User: The target is a DUF892 domain-containing protein from Bradyrhizobium.

Target sequence: MKDMQAHLERLRNEAEECELISKLATNATKKALFAKLAEHHRALVKEVEGAVASCSPSPSDDRVASEREGSPDA

Starting minibinder: PSPAIRMWMILLLEAFMVSQIAKFIAREPDPTPRKLRRAARRIIRQAAKRTPDPGIARSAARHFRRFIQAFLDDFDADN

Computed backbone of the complex, before any changes:
Amino acid sequence: MKDMQAHLERLRNEAEECELISKLATNATKKALFAKLAEHHRALVKEVEGAVASCSPSPSDDRVASEREGSPDA
Amino acid sequence: PSPAIRMWMILLLEAFMVSQIAKFIAREPDPTPRKLRRAARRIIRQAAKRTPDPGIARSAARHFRRFIQAFLDDFDADN
Repeated sequence: MKDMQAHLERLRNEAEECELISKLATNATKKALFAKLAEHHRALVKEVEGAVASCSPSPSDDRVASEREGSPDA
Repeated sequence: PSPAIRMWMILLLEAFMVSQIAKFIAREPDPTPRKLRRAARRIIRQAAKRTPDPGIARSAARHFRRFIQAFLDDFDADN
């Protein structure tokens, strides 16, 4: 679980790098490509953040989380 | 692993591939669709080695290919 936080930080740094490269690129094709890459990378960061939140159950709702997340089949 | 953990593993692997294609483009003086497609295939092979679960590798590769295809479609439309 600690690895999820470390990966998220790495993703955020990589997204910032893509954004910076887009700003500094002088080639119009590269500038456009990096702009789209940065956009997609930021969207992925948001999805990973949501997935991390789903893996970290709230300590204040332990009973509710157990009842709701638990499958009745098992 | 739980379904949520499985999902973030797929997303992280896709993010790895997006980062790798970004580095390729940064170093490539003339990024053409052919070069991008070739680099994407190499990157997918590298990503498959980073997980022991072939289902995760397939799912992440499918997401990355959809991104690359949409990306290349925009490239062609602008050019």

All structures here are generated by a model, and the effects on binding are predicted from them, not measured. How does a candidate with E14Y in the binder fare?

Advisor: E14Y is predicted to be neutral, so the start remains the running best. On binder helix 1, Glu14 hydrogen-bonds to the target's His40 and rests against its Leu44. Tyrosine does both as well, which may explain the tolerance despite some lost packing elsewhere.

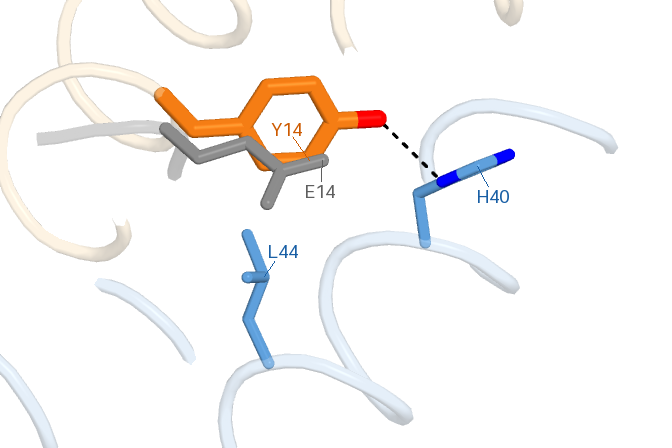
E14Y beside target His40 and Leu44, with the old side chain gray, the new one orange and target residues blue. In every panel, a dashed line is a polar contact in that particular model; the discussion ignores those that don't recur across predictions.

User: What about I25W?

Advisor: Computed binding stays level, and Ile25 is retained. Either side chain at this helix 1 position lies against target Leu33 and Phe34. Tryptophan finds no new partner, and the position's backbone hydrogen bond to target Lys30 disappears.

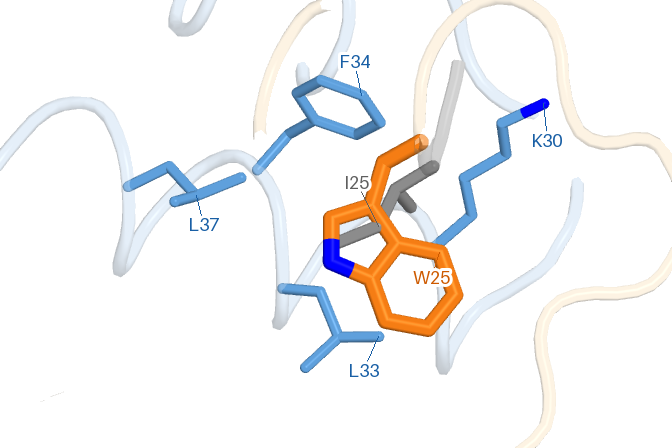
I25W with target Lys30, Leu33, Phe34 and Leu37.

User: And H63R/D74I, on helix 3?

Advisor: The pair gives a predicted gain and becomes the running best. His63 has no stable partner, whereas Arg63 forms a salt bridge with target Glu47. Ile74 gives up the aspartate's salt bridge to target Lys36 but stays against that residue and adds nonpolar contact with Ala32 and Leu33. Either replacement, or both, could be responsible.

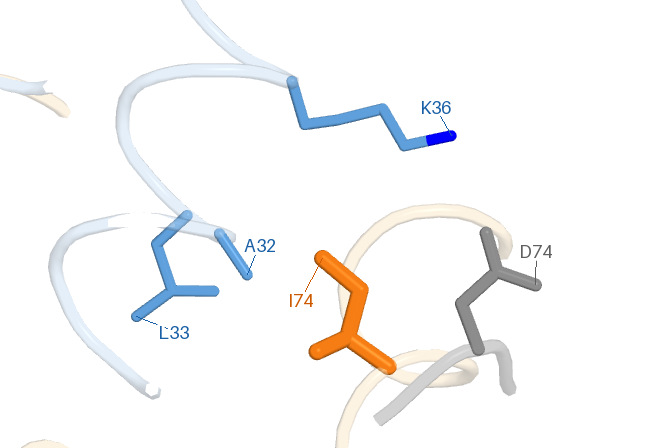
D74I with target Ala32, Leu33 and Lys36.

User: What does W8I do?

Advisor: Predicted binding is stronger, and Ile8 is carried forward. On helix 1, Trp8 lies against target Met4 and His7. Isoleucine keeps Met4 and trades His7 for Ala51 and Val52, suggesting that a compact, branched side chain fits this nonpolar patch better.

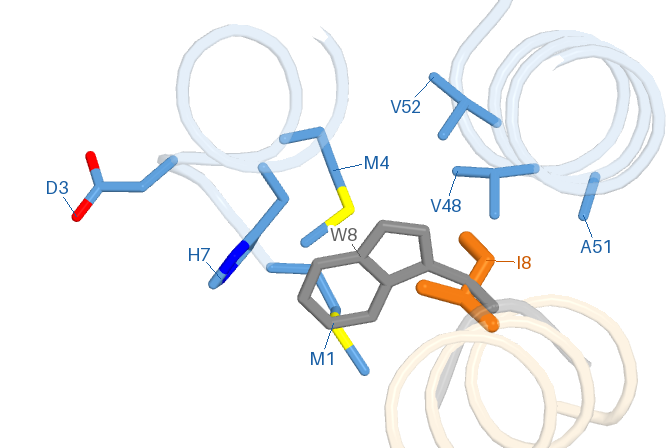
W8I among target Met4, His7, Val48, Ala51 and Val52.

User: How does A70E compare?

Advisor: The modelled interface is about as good as before, so Ala70 stays. This helix 3 alanine only grazes target Lys36, while glutamate reaches it and forms a salt bridge. The attraction may be offset by the cost of drawing both charges away from water.

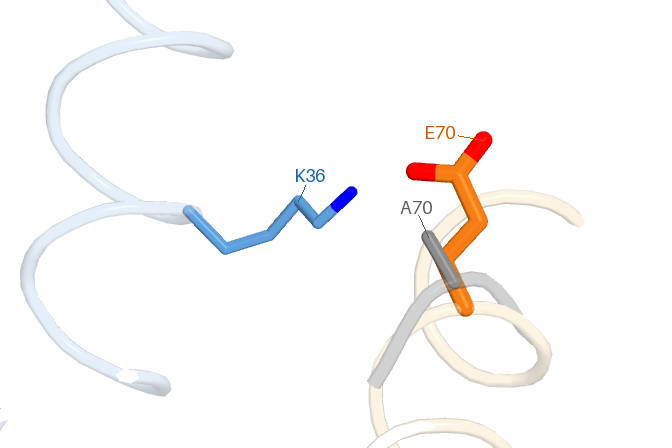
A70E beside target Lys36.

User: What happens with F75I/D78Q?

Advisor: Computed binding goes up, and both helix 3 replacements join the running best. Phe75 rests on target Thr29, whereas Ile75 only brushes Thr29 and Leu33. Gln78 takes up contact with Thr29, where Asp78 has no steady partner. Binder Ser19 also regains a hydrogen bond to target Glu14. The contributions of the two replacements cannot be separated.

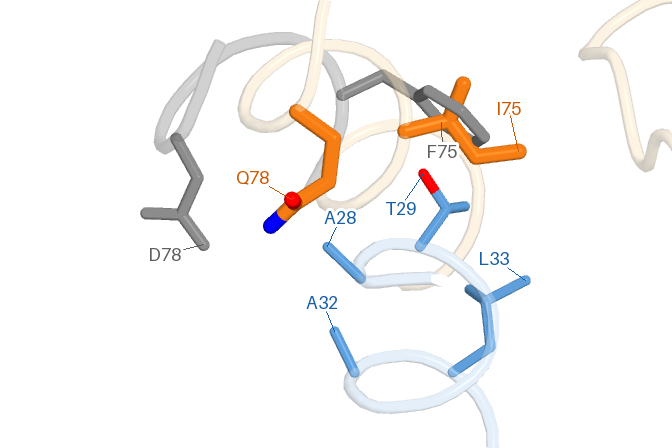
F75I/D78Q with target Ala28, Thr29, Ala32 and Leu33.

User: And E14M?

Advisor: It brings a large predicted loss, so the binder keeps Glu14. Methionine still touches target His40 and Leu44, but the hydrogen bond to His40 is gone. Since tyrosine preserves that bond and is tolerated, packing alone seems insufficient here.

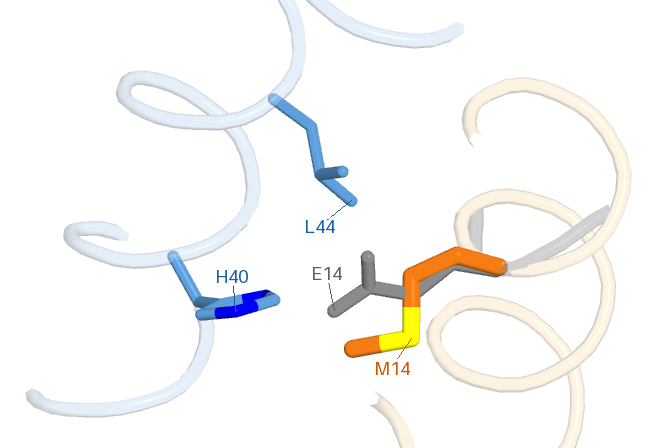
E14M with target His40 and Leu44.

User: What about E14W/E28D?

Advisor: Predicted binding is much weaker, and neither replacement is kept. Trp14 retains target Leu44 but loses the bond to His40. In the binder's loop, Asp28 makes the same backbone hydrogen bond to target Lys30 as Glu28. The contacts point toward position 14, though this candidate does not isolate it.

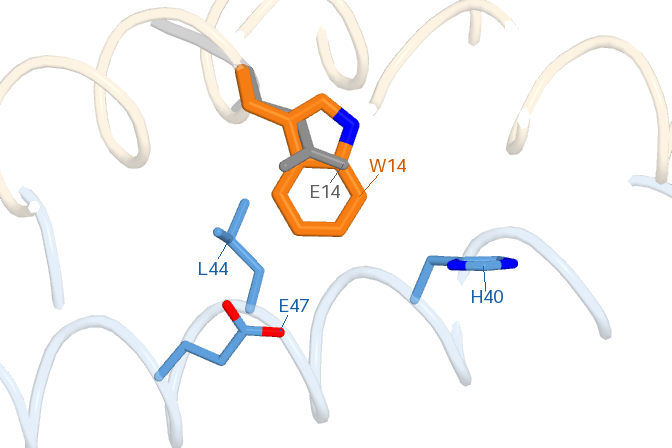
E14W with target His40, Leu44 and Glu47.

User: How does I5Y/L12Q fare?

Advisor: The modelled interface deteriorates, so this helix 1 pair is set aside. Ile5 skims target Met1 and Cys55, and Tyr5 skims only Cys55. Gln12 meets target Met4 and His7, just as Leu12 does. A polar amide may suit that spot less well, but these similar contacts do not settle the cause.

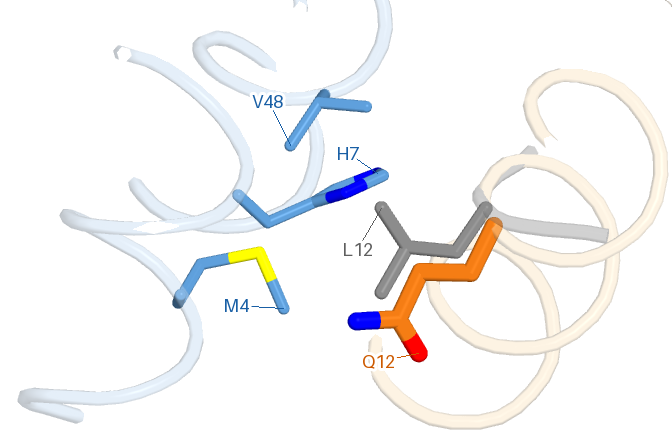
L12Q with target Met4, His7 and Val48.

User: And S19N/P29Q?

Advisor: Computed binding is essentially unchanged, and the running best stands. On helix 1, Ser19 hydrogen-bonds to target Glu14, while asparagine only brushes that residue and His41. In the loop, Gln29 loses proline's faint contact with target Lys30. The serine's bond appears dispensable, at least in this pairing.

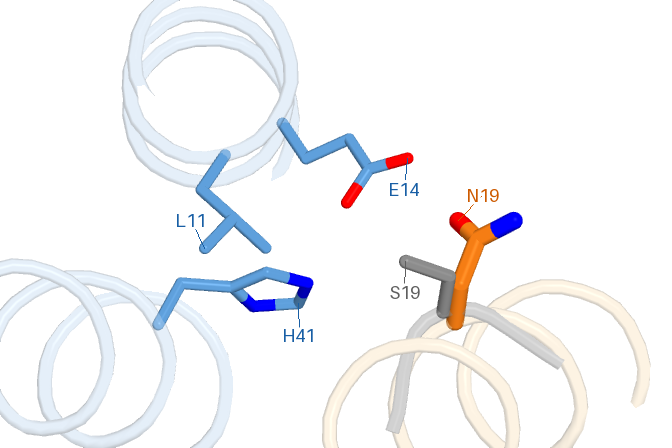
S19N with target Leu11, Glu14 and His41.

User: What does F67Y do?

Advisor: It is predicted to be deleterious, so Phe67 stays. From helix 3, phenylalanine sits against target Leu37 and His40, while tyrosine keeps only His40. The added hydroxyl may be hard to accommodate, shifting the ring off the leucine.

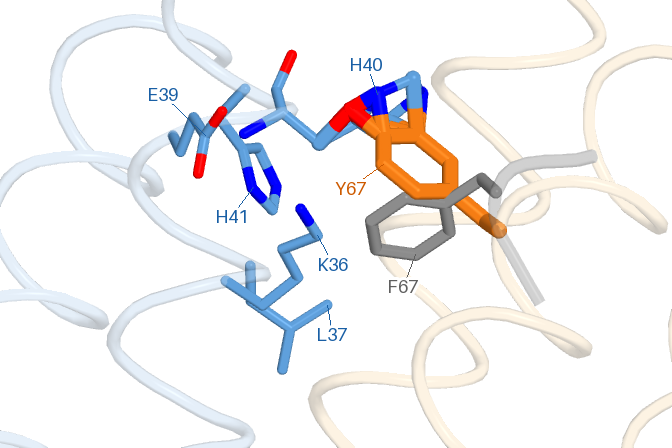
F67Y among target Lys36, Leu37, Glu39, His40 and His41.

User: How about E14V?

Advisor: Computed binding goes down sharply, and the replacement is dropped. Valine keeps contact with target Leu44, but its short, nonpolar side chain cannot hydrogen-bond to His40. Every candidate that removes this bond fares far worse, which supports its importance.

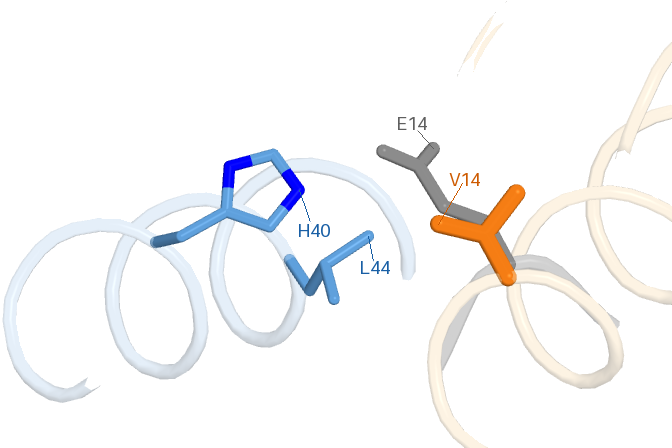
E14V with target His40 and Leu44.

User: And F71L?

Advisor: The modelled interface improves, making this candidate the running best. On helix 3, Phe71 touches target Leu33, Lys36 and Leu37, and leucine retains only the first two. The contacts do not explain the gain, although a smaller side chain might fit with less strain.

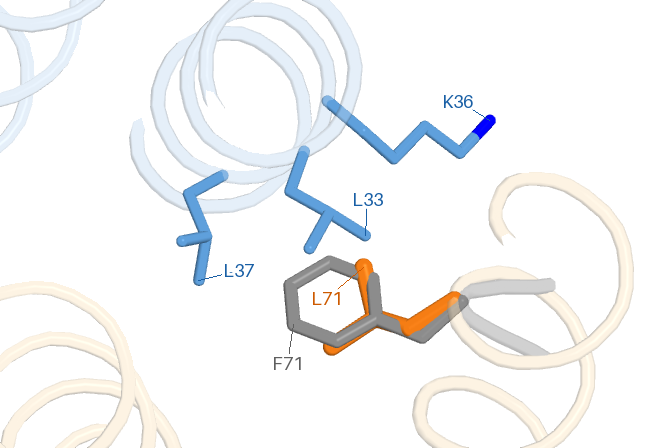
F71L with target Leu33, Lys36 and Leu37.

User: What happens with I74A/Q78A?

Advisor: The pair is predicted to be neutral and is not adopted. Ala74 keeps target Lys36 but loses isoleucine's reach to Ala32 and Leu33, and Ala78 only grazes target Thr29 and its neighbours. Elsewhere, binder Ala4 meets target Ser54 and binder Phe67 meets target Lys36, perhaps compensating.

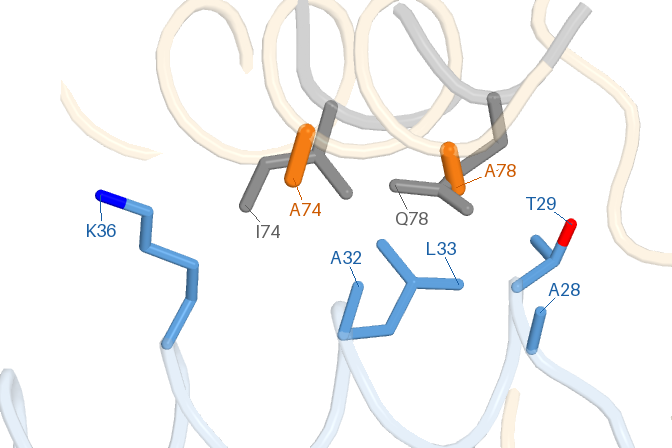
I74A/Q78A with target Ala28, Thr29, Ala32, Leu33 and Lys36.

User: How does P29I compare?

Advisor: There is no clear predicted gain or loss, so Pro29 remains. Proline's light touch on target Lys30 vanishes with isoleucine, as it does with glutamine. This loop side chain probably contributes little.

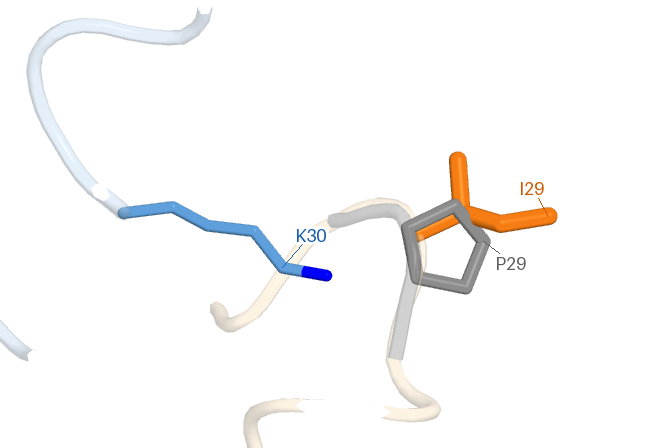
P29I beside target Lys30.

User: What about I74V?

Advisor: Predicted binding holds steady, and Ile74 is retained. Valine is one carbon smaller yet still reaches target Ala32, Leu33 and Lys36, so the extra carbon seems unnecessary.

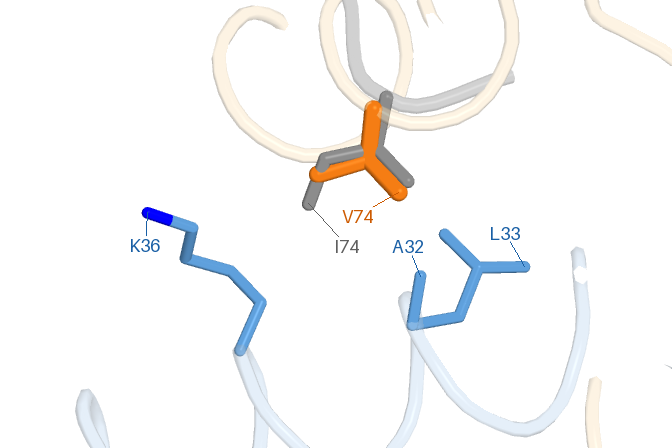
I74V with target Ala32, Leu33 and Lys36.

User: And L12W/Q78E?

Advisor: Computed binding is about the same, leaving the running best in place. Trp12 keeps target Met4 and His7 and adds Leu8, Leu11 and Val48. Glu78 keeps target Thr29 and adds Ala32. Losses elsewhere may cancel these additions, including the backbone hydrogen bond between binder Ala26 and target Lys30.

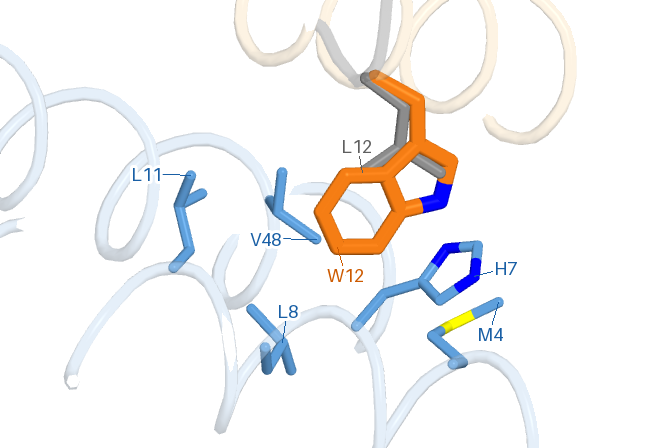
L12W among target Met4, His7, Leu8, Leu11 and Val48.

User: Which candidate is best overall?

Advisor: The one carrying W8I/H63R/F71L/D74I/F75I/D78Q. Its predicted binding is far stronger than the start's, and its interface is modelled with confidence.

Final sequence: PSPAIRMIMILLLEAFMVSQIAKFIAREPDPTPRKLRRAARRIIRQAAKRTPDPGIARSAARRFRRFIQALLDIIDAQN

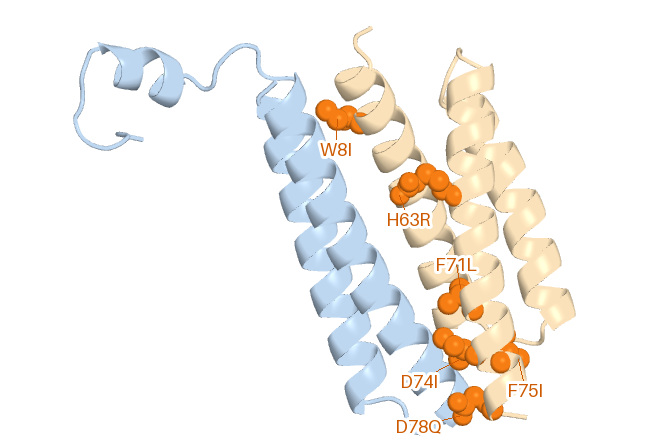
The final complex, with the target pale blue, the binder pale orange and side chains that differ from the start as orange spheres.

User: What does this target want from a binder?

Advisor: Most clearly, the predictions favor a side chain at binder position 14 that hydrogen-bonds to target His40 while touching Leu44, as glutamate and tyrosine do. Elsewhere on helix 1, they prefer isoleucine to tryptophan at position 8, facing target Met4, Ala51 and Val52.

On helix 3, they favor Phe67 against target Leu37 and His40, and Leu71 against target Leu33 and Lys36. Arg63, opposite target Glu47, is favored together with a nonpolar residue at 74, where size matters little. Ile75 and Gln78 are likewise supported only as a pair, and position 78 tolerates alternatives.

The predictions argue against losing the bond to target His40, adding a hydroxyl to binder Phe67, or combining Tyr5 with Gln12. Extra contact alone is no guarantee: neither a salt bridge from binder position 70 nor the candidate with tryptophan at 12 brings a predicted gain.